# Fitting a Minibinder to the Surface of GreA

How does a small protein hold on to a surface that is both greasy and acidic? The chosen site on the bacterial transcription elongation factor GreA sets aromatic rings, prolines and valines beside aspartates and glutamates. A binder has to cover the nonpolar parts without stranding charged groups that would rather stay in water.

Target sequence: MATNKEVVLTYEGLQKLEQELENLKTVKRREVAERIKQALSFGDISENSEYDEAKNEQAYIEGRIFQLENMLKNAKVIDEEDIQTDVVSIGSKVKVLDMEFDEEVEYYIVGSTEADPSQYKISNESPVGKALIGGKIGDIVEVTVPDGVIKFKILEIRK

Starting binder: MNKVERMFARHFKNEEEREEALAFVRRRYERQVEKLRRRGKELSEEALERLFYRFLIEFLFIYLKGPEFEEEQ

The binder has 73 residues, and every residue numbered 98 or higher below belongs to the target. Structures and outcomes are all computed rather than measured, with each variant judged by how a structure prediction model scores its interface. Each is built on, and compared with, the best design so far: the incumbent.

## The second helix and the aromatic contacts

Problem: Binder Arg31 forms a salt bridge with target Glu103, and binder Lys35 hydrogen-bonds to the backbone of Phe101 and Asp102. What happens when they trade side chains through R31K and K35R?

Solution: The variant scores below the starting design. Neither new residue keeps a steady target contact. The charge is unchanged, so reach and hydrogen-bond geometry probably matter.

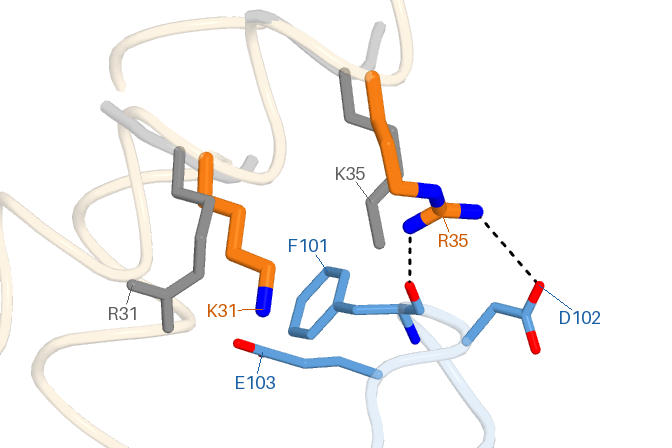
R31K and K35R near target Phe101, Asp102 and Glu103, with old side chains gray, new ones orange and target residues blue. In every panel, a dashed line is a polar contact in that particular model; the text follows the consensus of the predictions, so the two can differ.

Problem: Binder Tyr63 rests against Pro117, Tyr120 and Ile122. How does Y63F fare alongside K35R, which again replaces the backbone-binding lysine?

Solution: The modelled interface improves, and both mutations are carried forward. Phe63 keeps those neighbours and adds Tyr107, while Arg35 hydrogen-bonds to the Phe101 backbone. Shedding the hydroxyl may suit this nonpolar patch, though the credit cannot be divided between the mutations.

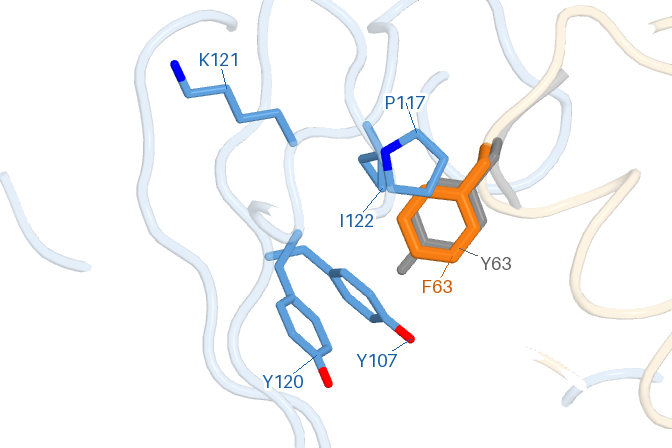
Y63F among target Tyr107, Pro117, Tyr120 and Ile122.

Problem: Binder Phe61 lies against Pro127, Val145 and Pro146 and shares a backbone hydrogen bond with Val128. What does F61Y do?

Solution: It is predicted to be neutral, and the incumbent stays. Tyr61 preserves these interactions and also reaches Val143 and Ile150. The shared ring apparently does the useful work.

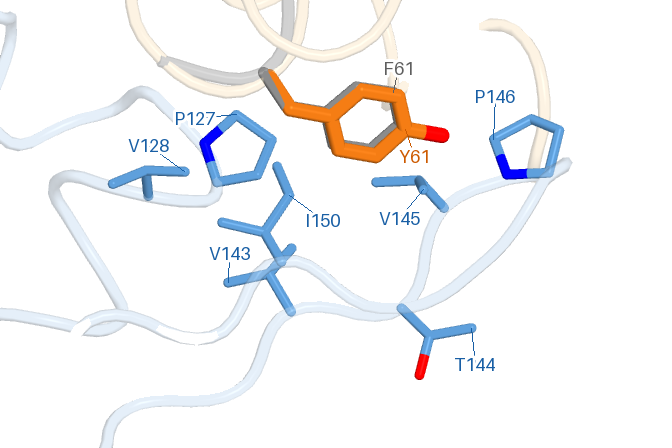
F61Y beside target Pro127, Val128, Val143, Val145, Pro146 and Ile150.

Problem: Binder Phe55 leans on Phe101, while loop residue Gly66 only grazes Pro127. What follows from F55V with G66W?

Solution: The variant is inferior by the score. Val55 still meets Phe101, and Trp66 settles against Pro127, so the contacts offer no clear explanation. Either a smaller side chain at 55 or the loss of a flexible glycine could be responsible.

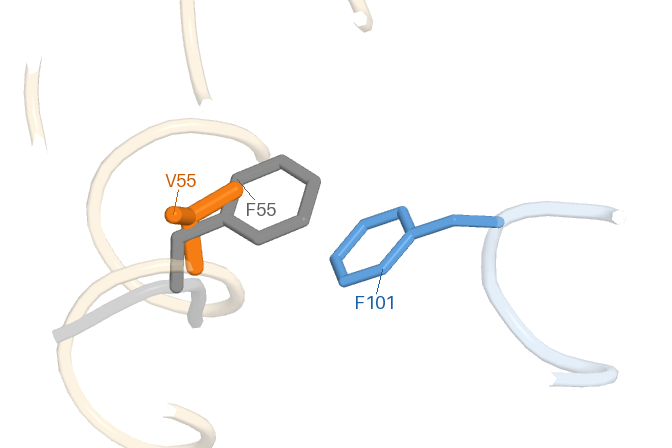
F55V next to target Phe101.

Problem: Binder Leu64, just beyond the third helix, hardly meets Ser126 and Pro127. How does L64P affect the fit?

Solution: The modelled interface deteriorates. Pro64 makes fuller contact with both, but neighbouring Phe63 loses Tyr107 and Tyr120. Proline's constrained backbone may pull that ring out of position.

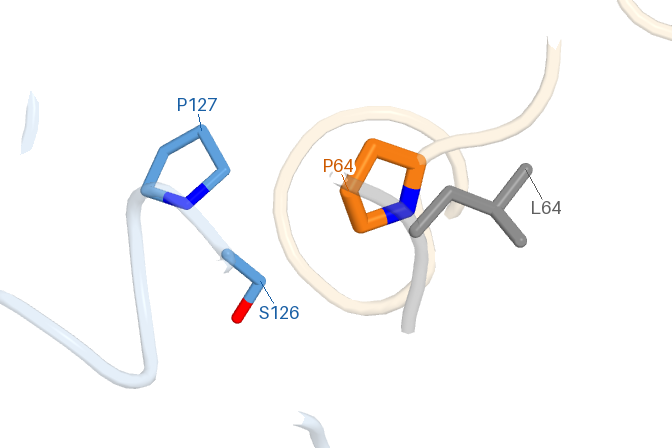
L64P beside target Ser126 and Pro127.

## The third helix and its surroundings

Problem: Binder Glu58 touches Phe101 and Ile150, close to the like charges of Asp98 and Glu100. What is the effect of E58K?

Solution: The variant scores above the incumbent and replaces it. Lys58 keeps the nonpolar contacts and forms salt bridges with Asp98 and Glu100. Turning repulsion into attraction probably explains the gain, even though binder Arg28 gives up its bridge to Asp98.

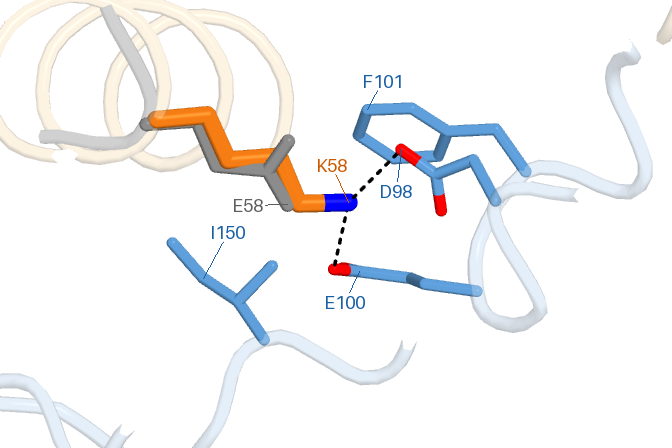
E58K among target Asp98, Glu100, Phe101 and Ile150.

Problem: Binder Phe55 sits against Phe101, and Phe69 has no stable target contact in the incumbent. What comes of F55L with F69M?

Solution: The score is essentially level, so neither is kept. Leu55 maintains the Phe101 contact, and Met69 finds Thr144. An aromatic ring seems dispensable at 55, at least in this pairing.

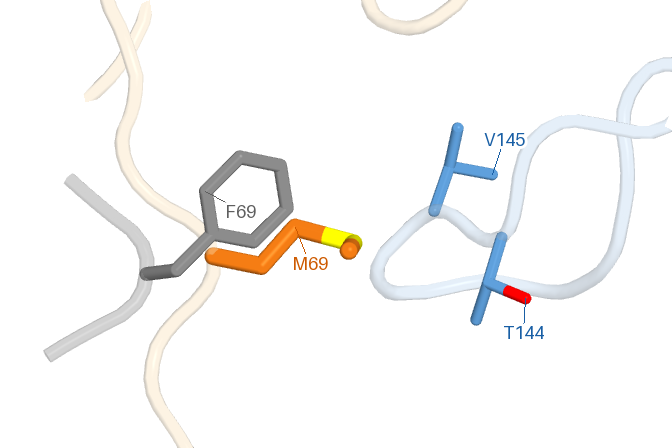
F69M near target Thr144 and Val145.

Problem: Binder Phe63 nestles among Tyr107, Pro117, Tyr120 and Ile122. Where does F63T leave the design?

Solution: It scores below the incumbent. Thr63 reaches only Pro117, and binder Ile62 loses both its contact with Phe152 and its backbone hydrogen bond to Ser126. A short polar side chain apparently cannot fill the space that a ring occupies.

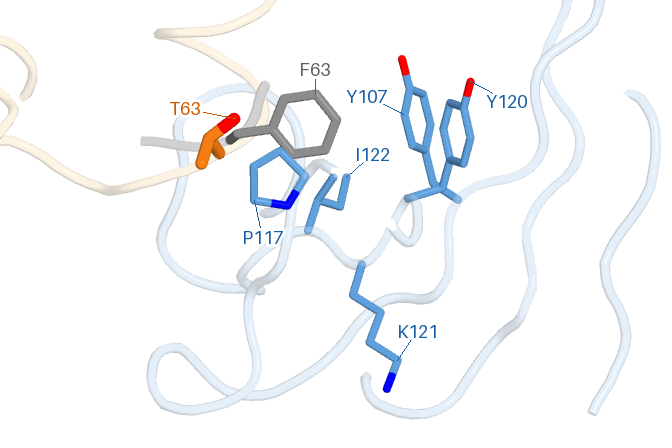
F63T facing target Tyr107, Pro117, Tyr120 and Ile122.

Problem: On the second helix, binder Arg28 pairs with Glu103 and Gln32 rests on Phe101. How do R28N and Q32M fare together?

Solution: The pair is predicted to be neutral and is set aside. Asn28 loses the salt bridge and merely brushes Tyr120, while Met32 stays on Phe101. The bridge may be expendable, unless methionine compensates for its loss.

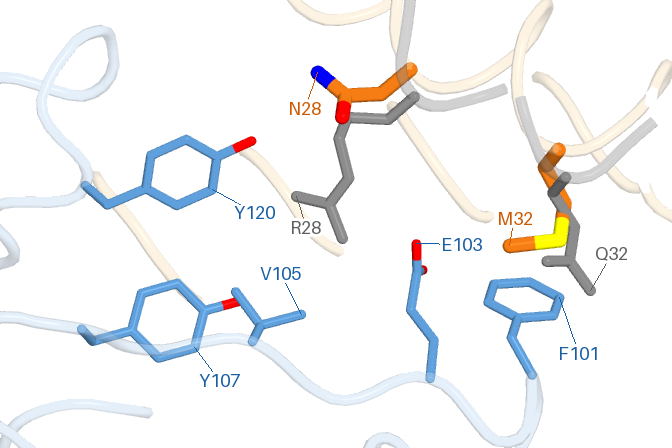
R28N and Q32M near target Phe101, Glu103, Tyr107 and Tyr120.

Problem: Binder Phe59 contacts Pro117. What does F59V do here?

Solution: The mutation is predicted to be deleterious. Val59 holds no steady target contact, and farther away binder Tyr53 and Arg54 lose their interactions with Asp147. Aromatic rings stack well against proline, and valine probably falls short of it.

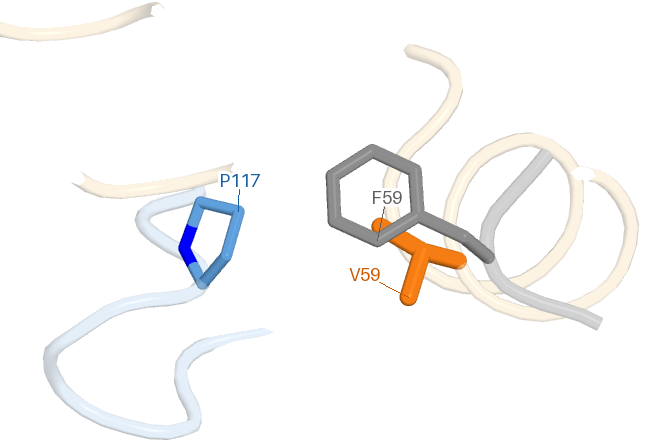
F59V opposite target Pro117.

Problem: Binder Ile57 lies against Val145. How does the model respond to I57G?

Solution: The interface deteriorates. Gly57 has no lasting contact with the target, and binder Tyr53 leaves Asp147. Glycine removes nonpolar surface and tends to destabilize helices, either of which could account for the drop.

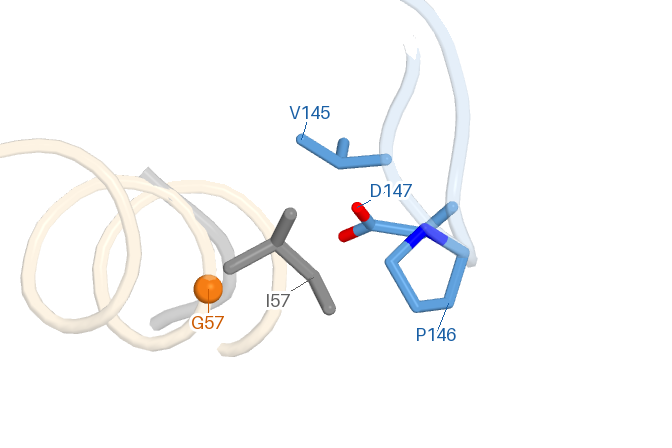
I57G near target Val145, Pro146 and Asp147.

## Around Glu103, Phe101 and Pro117

Problem: Binder Arg31 makes a salt bridge to Glu103. What happens with R31H?

Solution: The score barely moves, and arginine stays. His31 hydrogen-bonds to the same glutamate, suggesting that a polar contact can serve here without a full positive charge.

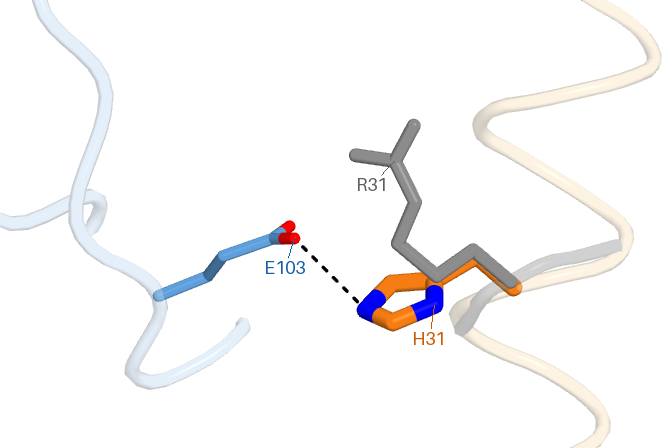
R31H beside target Glu103.

Problem: Binder Gln32 rests against Phe101. What does Q32H change?

Solution: The variant scores on a par with the incumbent and is not adopted. His32 keeps the contact, while binder Arg31 loses its bridge to Glu103. Position 32 appears tolerant of different side chains.

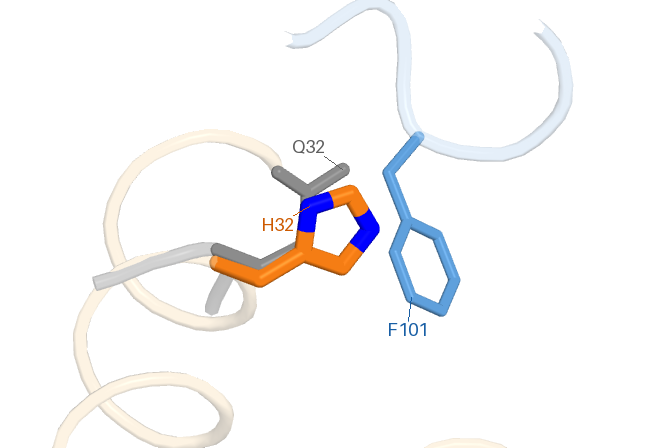
Q32H beside target Phe101.

Problem: Binder Phe59 still sits against Pro117. How does F59I compare?

Solution: It scores far below the incumbent. Ile59 makes no steady target contact, Phe63 loses Tyr107 and Tyr120, and Arg54 loses its bridge to Asp147. Binder Glu20 also ends up near the like-charged Asp116. Together with valine's result, this suggests that hydrophobicity alone cannot replace the ring's reach and flat shape.

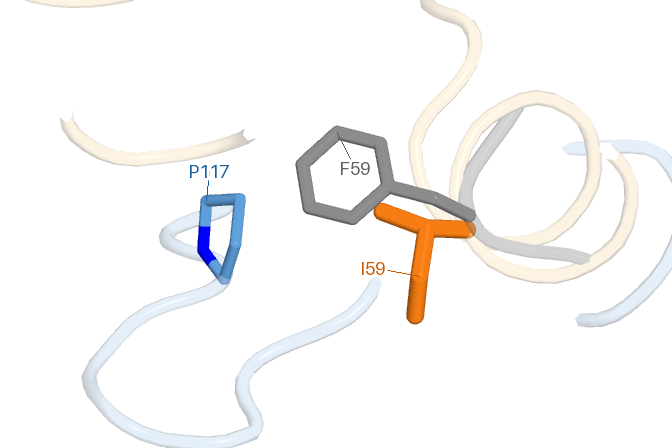
F59I opposite target Pro117.

Problem: Binder Tyr53 touches Asp147, and Phe55 touches Phe101. What is the result of Y53H with F55R?

Solution: The variant is superior by the score and becomes the incumbent. His53 scarcely meets Asp147, but Arg55 keeps the Phe101 contact and adds a salt bridge to Glu103, which Arg31 relinquishes. Binder Arg54 also gains a hydrogen bond to the Asp147 backbone. Arginine's long stem and charged tip plausibly suit a ring next to an acid, although either mutation could contribute.

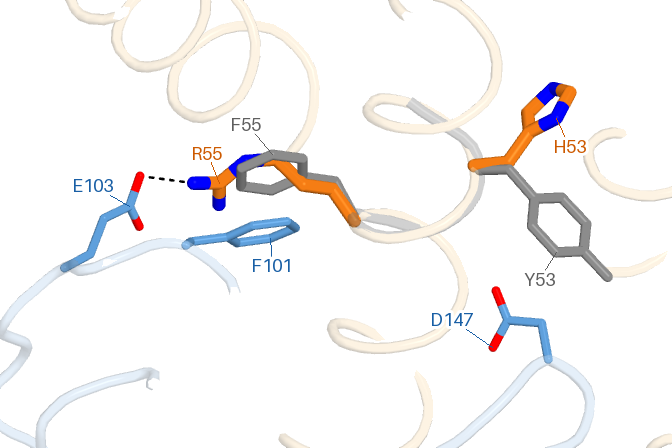
F55R and Y53H near target Phe101, Glu103 and Asp147.

Problem: Binder Arg55 now engages both Phe101 and Glu103. What does R55Y do?

Solution: The variant scores below the incumbent. Tyr55 touches Phe101 and hydrogen-bonds to Glu103, but the salt bridge is gone, as is the one from binder Arg35 to Glu103. With only this position changed, the result suggests that arginine's charge is useful here.

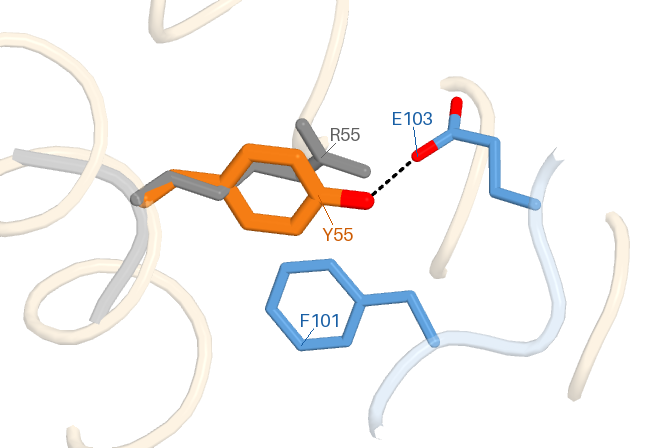
R55Y beside target Phe101 and Glu103.

Problem: Binder Arg55 bridges to Glu103, and Lys58 to Asp98 and Glu100, with both touching Phe101. How do R55I and K58F perform?

Solution: The modelled interface deteriorates sharply. Ile55 keeps Phe101, and Phe58 presses against Asp98, Glu100, Phe101, Ile150 and Phe152, but the salt bridges from both positions vanish. Covering carboxylates without a countercharge is probably costly, though the mutations' separate shares are unknown.

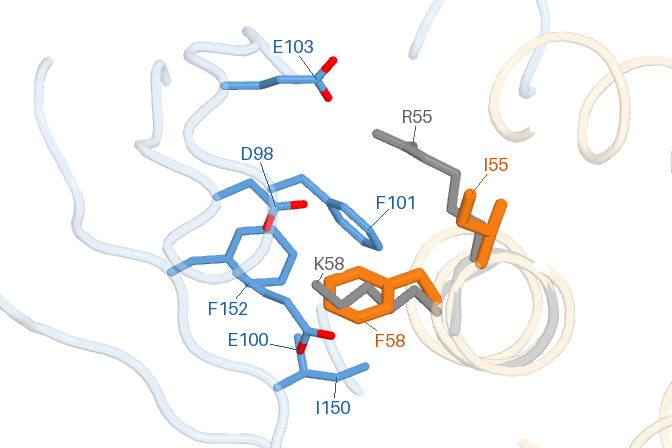
K58F and R55I among target Asp98, Glu100, Phe101, Glu103, Ile150 and Phe152.

## What the GreA surface asks for

The best design carries K35R, Y53H, F55R, E58K and Y63F. It scores far above the starting binder, and its predicted interface is confident.

Final binder: MNKVERMFARHFKNEEEREEALAFVRRRYERQVERLRRRGKELSEEALERLFHRRLIKFLFIFLKGPEFEEEQ

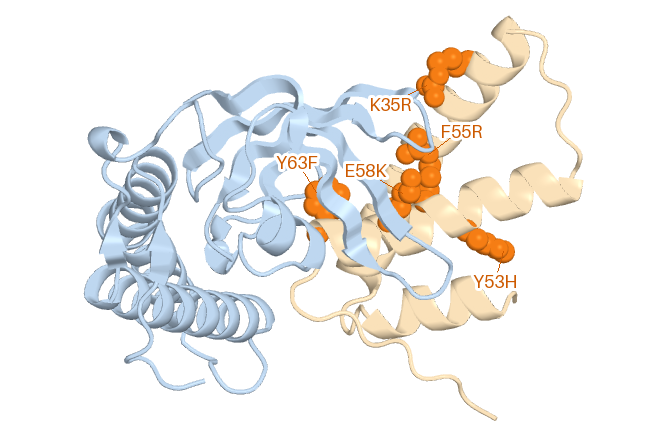
The whole final complex, with the target pale blue, the binder pale orange and side chains that differ from the start as orange spheres.

Near the target's Asp98, Glu100 and Glu103, the predictions favor long, positive side chains that can also lie against Phe101. Binder Lys58 and Arg55 have the clearest support, with Arg35 and Arg54 adding salt bridges and hydrogen bonds to the target backbone in the model. Positions 28, 31 and 32 appear more forgiving.

On the nonpolar surface, they favor phenylalanine at binder position 59 against Pro117, and at 63 against Tyr107, Pro117 and Ile122. Position 61 accepts phenylalanine or tyrosine beside Pro127, Val145 and Pro146, and Ile57 is worth keeping against Val145. Binder Phe24 and Ile62 also contribute modelled contacts but were never varied.

The predictions argue against an acid at 58, purely nonpolar side chains at 55 and 58 together, valine or isoleucine at 59, threonine at 63, glycine at 57 and proline at 64. Extra contact alone does not reliably raise the score: the favored side chains match both the shape and the charge of the surface they meet.